# Tuning a nanobody against a bacterial N-acetyltransferase

The target is an N-acetyltransferase from Gammaproteobacteria, possibly a single domain of the full protein. The site combines a strand near its N-terminus with the helices beside it.

Target sequence: QKLVFIYNNENCVAIGALKTPADSYKTKVFNAAGVKDKLTTYHFEIGYIYATVSGVGNQLMEGVIEASGESAIFATTRNSNAVMQYLLPKFGLNKLGKSYKNDSGKYLLGLFGSET

Starting nanobody (VHH): EVQLVESGGGLVQPGRSLTLSCAASGFTFSSSYMGWYRQAPGKQRELVAAIVNGYIKYADSVKGRFTISRDNAKNSIYLQMNSLRPEDTALYYCARRNFRENPTSIVWGQGTQVTVSS

A model of the two together, with the target as the first chain:
Amino acid sequence: QKLVFIYNNENCVAIGALKTPADSYKTKVFNAAGVKDKLTTYHFEIGYIYATVSGVGNQLMEGVIEASGESAIFATTRNSNAVMQYLLPKFGLNKLGKSYKNDSGKYLLGLFGSET
Amino acid sequence: EVQLVESGGGLVQPGRSLTLSCAASGFTFSSSYMGWYRQAPGKQRELVAAIVNGYIKYADSVKGRFTISRDNAKNSIYLQMNSLRPEDTALYYCARRNFRENPTSIVWGQGTQVTVSS
Repeated sequence: QKLVFIYNNENCVAIGALKTPADSYKTKVFNAAGVKDKLTTYHFEIGYIYATVSGVGNQLMEGVIEASGESAIFATTRNSNAVMQYLLPKFGLNKLGKSYKNDSGKYLLGLFGSET
Repeated sequence: EVQLVESGGGLVQPGRSLTLSCAASGFTFSSSYMGWYRQAPGKQRELVAAIVNGYIKYADSVKGRFTISRDNAKNSIYLQMNSLRPEDTALYYCARRNFRENPTSIVWGQGTQVTVSS
């Protein structure tokens, strides 16, 4: 697991992470999106994104992309999350497969993966 | 140890072109946040262009004229500077930012001077 920190001067104002997802979770997500054939391509998932200030999304994504090294990464986000729907493709994470419902059926999610 | 070595600066006439190069060593290059910064006399150092993996950004003052690129086989980044103007005169620095190790520090090269003058 790798952490990414964004500072404003000496103060940490945002934290992001790359994590290794549980195999069962990853399999469920890729199957739900209809791209089970891509399961072994992606190693890390974008995890925590926490910011104390607005406007740091670009820096967080720059840091996450840097931390990924040469590894392909993926993320999931709600279809209704306009910020992440814009930000993920901007940084080369494109939608994989189809949107799918969360476990409770209350909302739709999309799966996004970096270019390989 | 991280080392960044710039080259390609010089004196050129307005409207002409230059290509800056930065050779890097001492870190995993291919996914690193790398950038070009510049500092004119009496001014603060400012971002010109940055590249991290496939993501690129430019300062507004250079969009459409300057192009940053990365060659992972040569561990190098480049800055193609076209349509140079006198206000582009500055010391140009290659830089690497590390978001995981020592996240507030930027490693700088020694700089290469670009002078645009008649």

On the target, the strand runs from K2 to Y7, followed by N9 in a loop. A helix presents Q59, E62, G63 and I65 through S68, with G69 just beyond it, and another helical stretch adds K90 and F91. Numbering is sequential along each chain and follows no antibody scheme.

All structures and effects here are computed predictions, and none has been checked by experiment. Each mutant is made from the best design so far and compared with it, beginning with the starting nanobody.

## 1. R100E

Computed binding goes down with R100E. In CDR3, R100 rests against target A67 and sits near the like charge of target K2. Glutamate looks like a natural partner for that lysine, yet the mutant cannot be placed reliably on the target. Charge pairing with K2 alone seems a poor guide to this position.

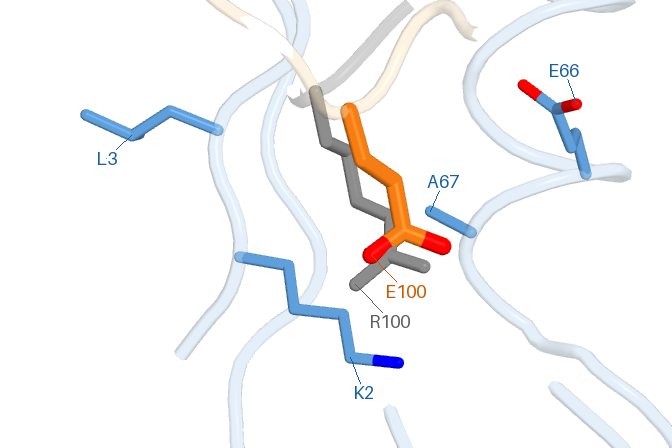
R100E with target K2, L3, E66 and A67, showing the old side chain in gray, the new one in orange and target residues in blue. Here and below, any dashes link polar atoms that lie close in one sampled model; the text counts only contacts that most of the models share.

## 2. Y33R

Y33R, in CDR1, is predicted to be deleterious. The tyrosine lies against target E62. Arginine could in principle form a salt bridge there, but no dependable binding mode emerges, so the ring's packing may be worth more than an added charge.

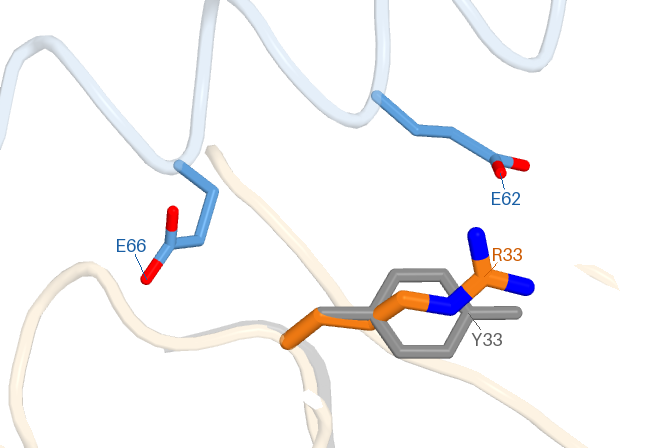
Y33R laid onto the earlier design's pose, with target E62 and E66.

## 3. R97V

R97V lowers computed binding. R97 reaches from CDR3 to hydrogen bond with target Q59. Valine is short and its side chain cannot hydrogen bond, which plausibly explains why the modelled complex becomes uncertain.

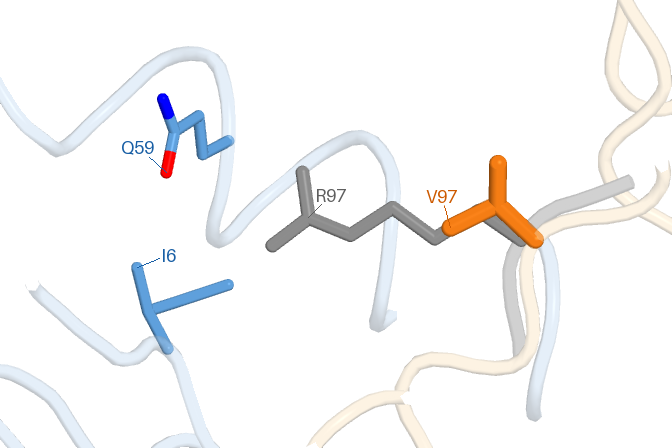
R97V beside target I6 and Q59.

## 4. Y55H

Y55H is predicted to be neutral. This CDR2 tyrosine touches target E62 and F91, and histidine keeps only the F91 contact. A smaller aromatic ring appears to be enough here, but with nothing gained, Y55 stays.

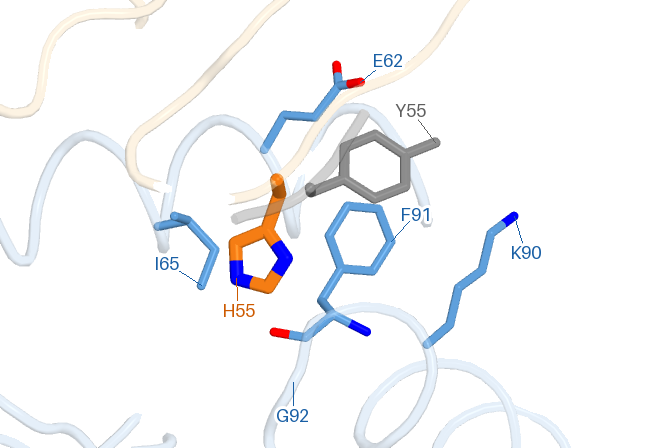
Y55H with target E62, I65, K90 and F91.

## 5. R97N

With R97N, computed binding falls. Asparagine can donate hydrogen bonds, but it is uncharged and much shorter than the arginine that meets target Q59. The nanobody's placement becomes doubtful, suggesting that polarity alone is insufficient.

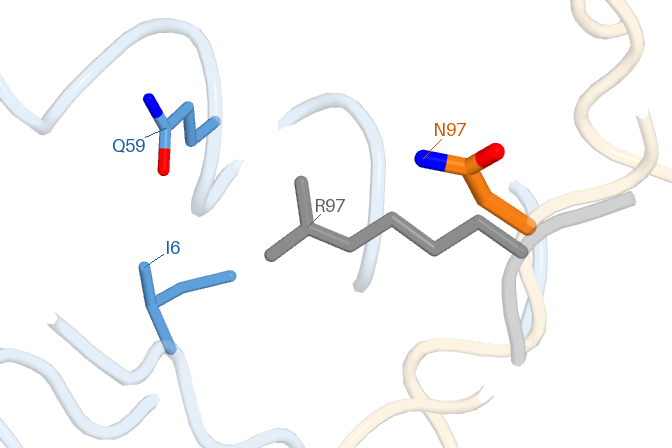
R97N near target I6 and Q59.

## 6. T104V

The prediction for T104V is deleterious. T104, in CDR3, leans on target Y7. Valine has almost the same shape, with a methyl replacing the hydroxyl, yet it gives no trustworthy complex. This spot may tolerate a branched side chain less well when it is entirely nonpolar.

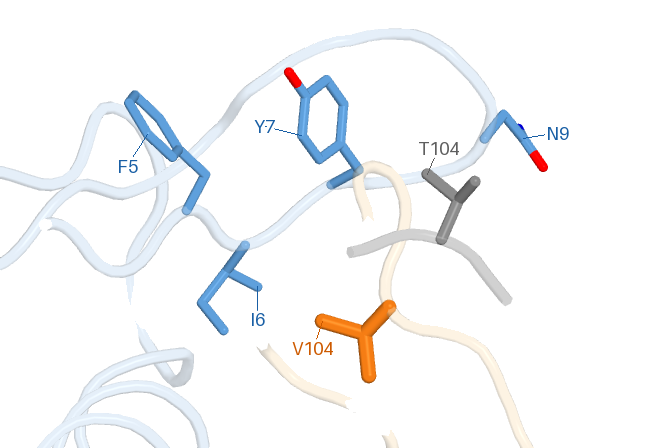
T104V alongside target F5, I6, Y7 and N9.

## 7. R100Y

Computed binding drops with R100Y. Tyrosine removes the positive charge near target K2 and could plausibly cover target A67 as arginine does, but the binding mode is left unresolved. As with glutamate, relieving the apparent repulsion does not seem to make up for losing arginine.

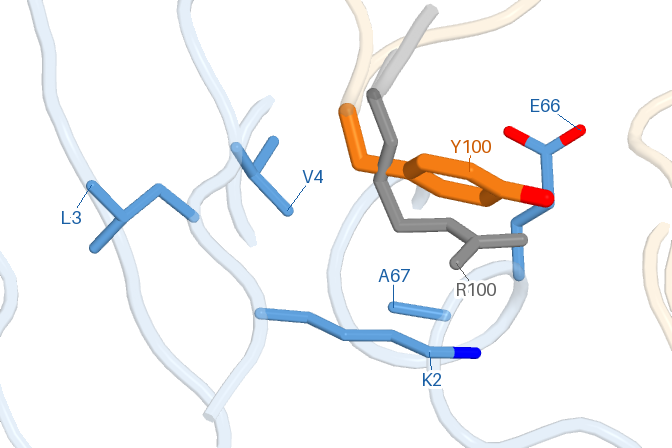
R100Y with target K2, L3, V4, E66 and A67.

## 8. S32K

S32K is predicted to be beneficial. The CDR1 serine only grazes target E66, whereas lysine is long enough to lie against it and brings a complementary charge. Elsewhere, binder R96 gains a salt bridge to E66, and binder T104 a hydrogen bond to the backbone of target F5.

Binder Y33 loses its contact with target E62, and binder R100 leaves target A67. Better engagement of E66 probably helps outweigh those losses. S32K is carried forward.

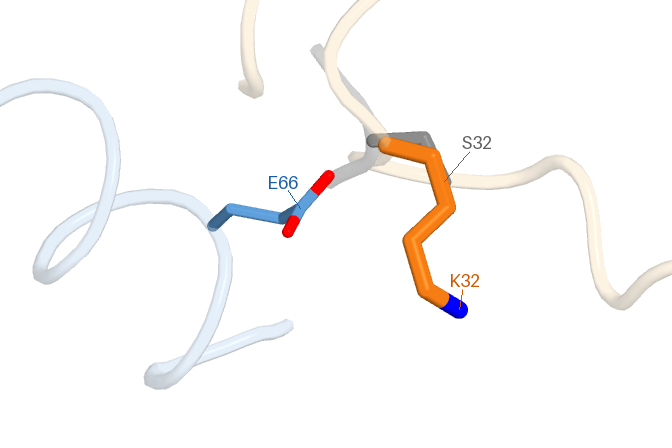
S32K next to target E66.

## 9. R96L

R96L sends computed binding sharply down. It removes the CDR3 arginine that has just paired with target E66. Leucine offers nothing to a carboxylate, and the lack of a convincing complex suggests that this salt bridge is an important anchor.

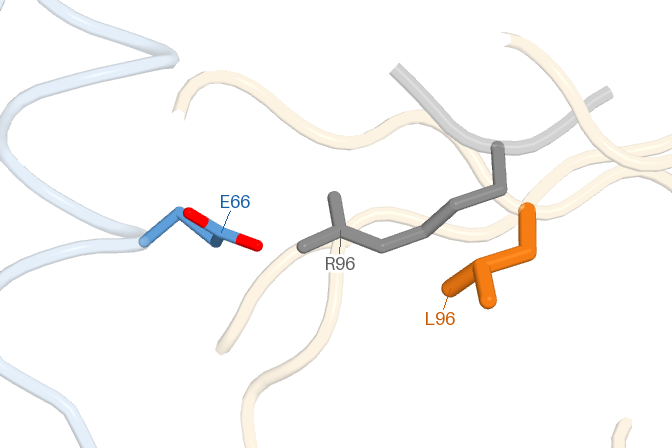
R96L with target E66.

## 10. N102D

N102D is predicted to be strongly deleterious. In CDR3, N102 both hydrogen bonds to target Y7 and rests against it. Aspartate is similar in size but adds a negative charge and lacks the amide's hydrogen bond donor. Either difference could matter, and the mutant's structure is too uncertain to separate them.

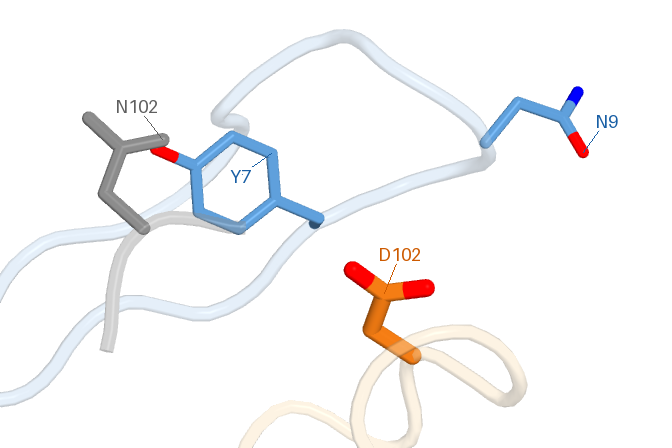
N102D superimposed on the earlier design's pose, with target Y7 and N9.

## 11. R100Y

Now combined with S32K, R100Y lowers computed binding. Here the arginine lies against target K2, while tyrosine instead touches target A67 and hydrogen bonds to its backbone. Meanwhile, binder T104 loses its bond to the backbone of target F5. The loop seems to trade its hold on the strand for a less useful contact with the helix.

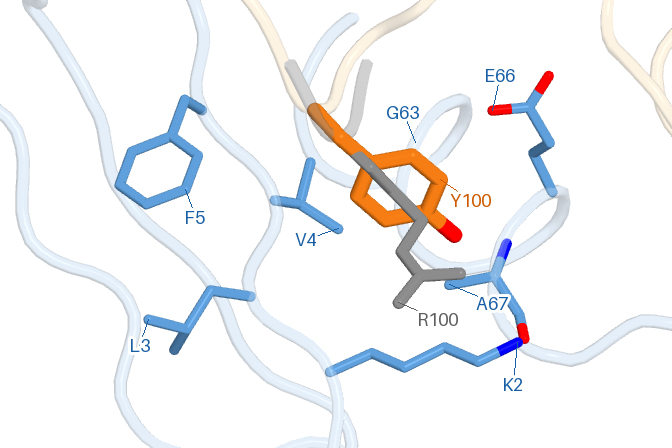
R100Y among target residues including K2, F5, E66 and A67.

## 12. F99L

Computed binding falls steeply with F99L. This CDR3 phenylalanine spans the site, touching V4 and I6 on the target strand and E62 and G63 on the helix, while its backbone hydrogen bonds to that of target F5.

Leucine is also hydrophobic, but yields no reliable complex. Because G63 has no side chain, it probably leaves a hollow that a broad, flat ring fills better.

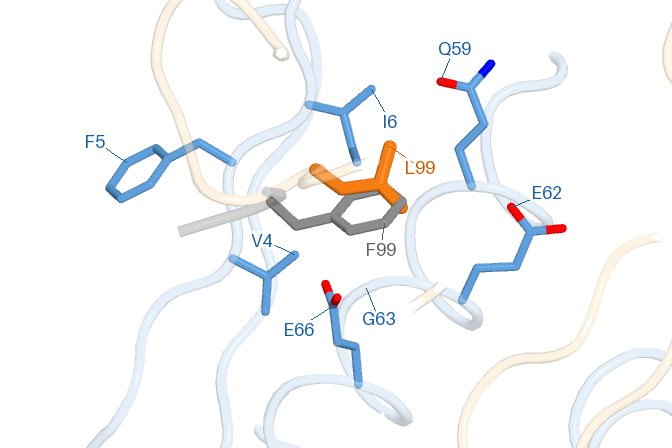
F99L with target V4, F5, I6, E62 and G63.

## 13. P103M

P103M comes out as strongly deleterious in the prediction. P103 sits against target Y7, and with methionine the nanobody has no well-defined position. Proline stacks well on aromatic rings and restricts the backbone, so the change may cost both a contact and the shape of CDR3.

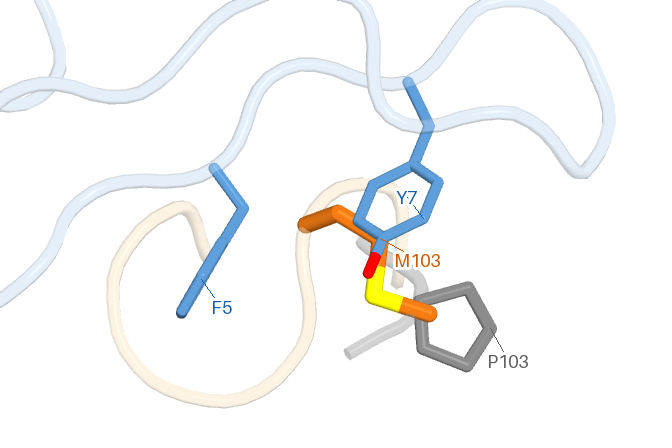
P103M overlaid on the earlier design's pose, with target F5 and Y7.

## 14. T104G

Computed binding goes up with T104G. Glycine gives up threonine's hydrogen bond to the backbone of target F5 and only brushes target Y7. Binder N102 also loses its hydrogen bond to Y7.

In return, binder R100 bonds to the backbone of target L3, binder P103 meets target F5, and N53 in CDR2 bonds to target S68. Glycine's small size and backbone freedom may let the loop settle better along the strand. The best design so far is now S32K/T104G.

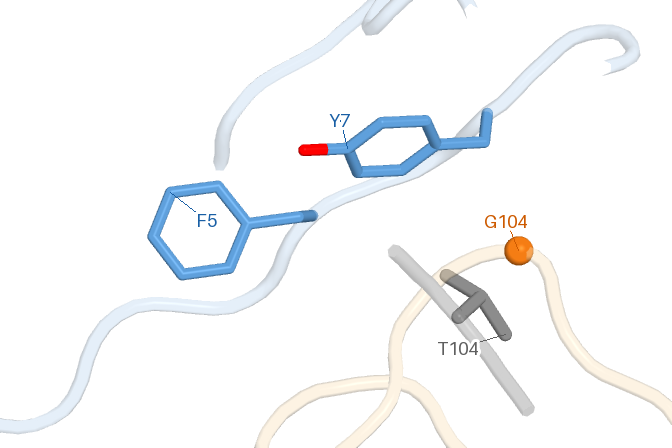
T104G beside target F5 and Y7.

## 15. K32H

K32H brings a large drop in computed binding. Histidine, shorter than lysine and mostly uncharged, hardly reaches target E66, and binder R96 loses its salt bridge there. Binder R100 and P103 also lose their respective links to the target L3 backbone and F5.

A new backbone hydrogen bond between binder F99 and E66, and contact between R100 and target A67, do not compensate. This CDR1 position appears to influence how CDR3 sits.

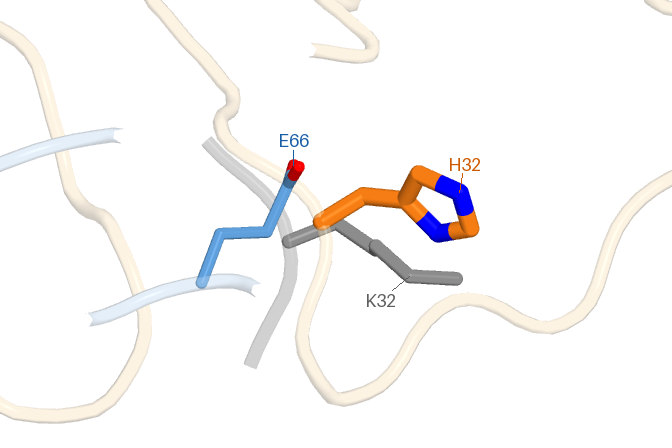
K32H near target E66.

## 16. R97W

R97W is predicted to be highly deleterious. A rigid, bulky indole replaces the flexible, charged chain that bonds to target Q59, and no credible docked arrangement results. Taken with valine and asparagine, this suggests a need for both reach and positive charge.

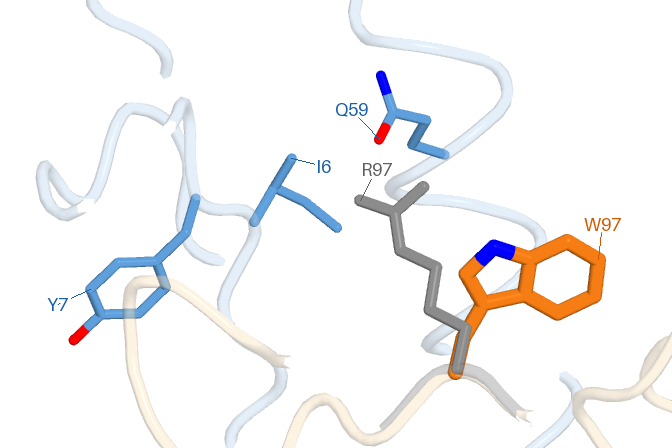
R97W placed on the earlier design's pose, with target I6, Y7 and Q59.

## 17. K32N

With K32N, computed binding goes far down. Asparagine makes only marginal contact with target E66, and the losses match those with histidine: binder R96's salt bridge, binder R100's bond to target L3 and binder P103's contact with target F5. R100 again touches target A67. The repeated pattern suggests that lysine's length and charge support the wider interface.

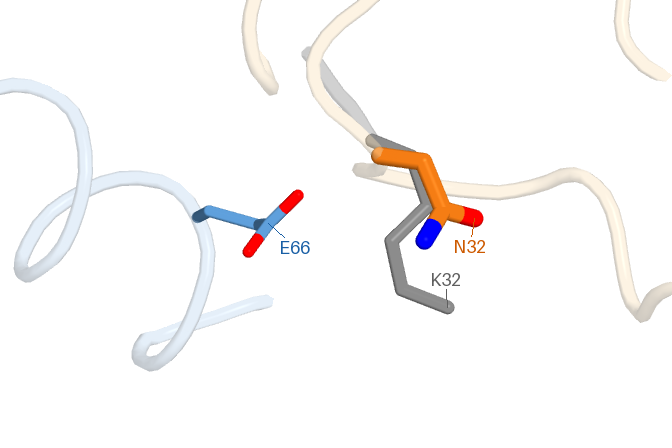
K32N with target E66.

## 18. R97K

The predicted effect of R97K is beneficial. Lysine preserves the hydrogen bond to target Q59, and binder R100 gains packing against target L3. Unlike the other replacements here, lysine stays long, flexible and positive, which should suit this acidic helix. Its slimmer tip may help the loop fit, though the local contacts do not show why it beats arginine. R97K is kept.

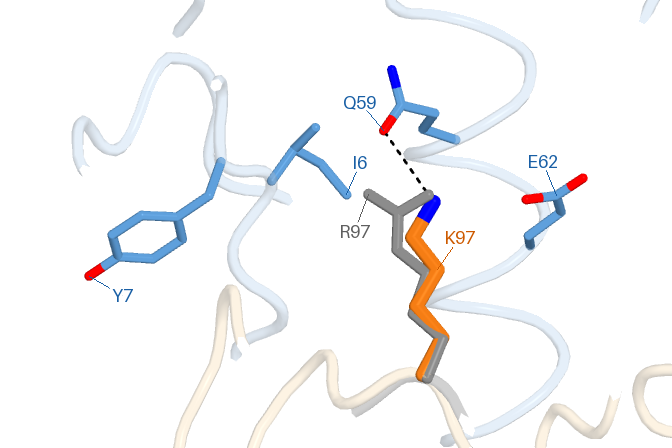
R97K with target I6, Y7, Q59 and E62.

## 19. G104S

G104S reduces computed binding greatly. Glycine just skims target Y7 and N9. Serine makes fuller contact with Y7, but binder R100 loses target V4 and binder P103 loses target F5. Even a small side chain seems to shift the loop at its neighbours' expense, perhaps by disfavoring a backbone shape open to glycine. G104 stays.

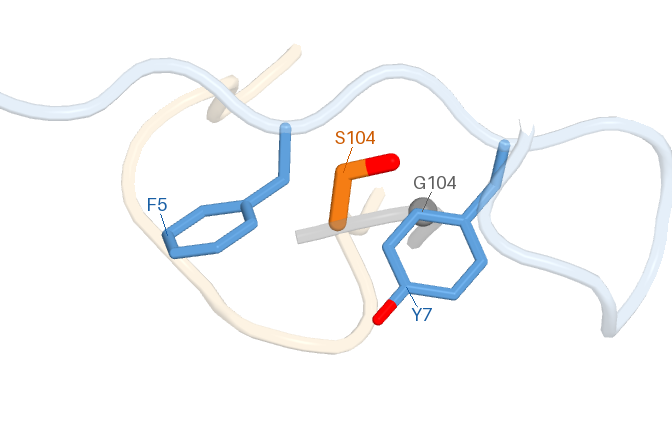
G104S next to target F5 and Y7.

## What this target wants from a binder

The best design overall is S32K/R97K/T104G, with computed binding far above that of the start.

Final sequence: EVQLVESGGGLVQPGRSLTLSCAASGFTFSSKYMGWYRQAPGKQRELVAAIVNGYIKYADSVKGRFTISRDNAKNSIYLQMNSLRPEDTALYYCARKNFRENPGSIVWGQGTQVTVSS

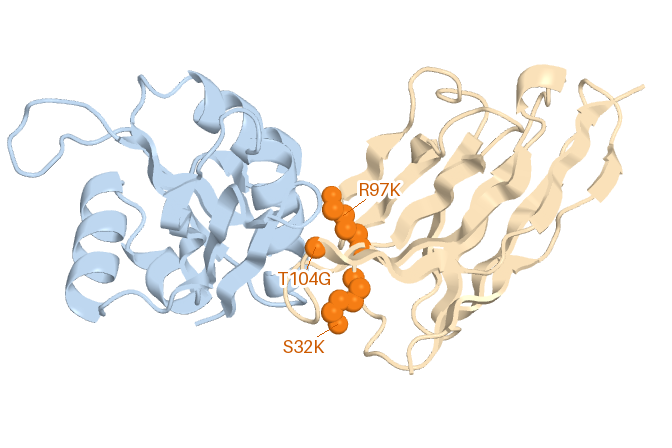
The final complex, with the target in pale blue, the binder in pale orange and side chains that differ from the start as orange spheres.

Along the target helix, the predictions favor long, positive side chains. Binder K32 and R96 engage target E66, binder K97 bonds to Q59, and binder K57, which is never varied, forms a salt bridge with E62. V52 and N53, also unvaried in CDR2, add further contacts with this helix. Binder position 55, against target F91, accepts tyrosine or histidine.

Between helix and strand, they favor the aromatic ring of binder F99, with its backbone paired to target F5. Along the strand, they prefer binder R100 against target K2, L3 and V4, and binder P103 against F5 and Y7, with asparagine at 102 and glycine at 104.

The predictions argue against shorter or uncharged residues at binder positions 32, 96 and 97, leucine at 99, methionine at 103 and a side chain at 104. They also disfavor acids at 100 and 102, tyrosine at 100 and arginine at 33. A tempting charge pair or an extra local contact is worth little in these models if CDR3 loses its fit along the strand.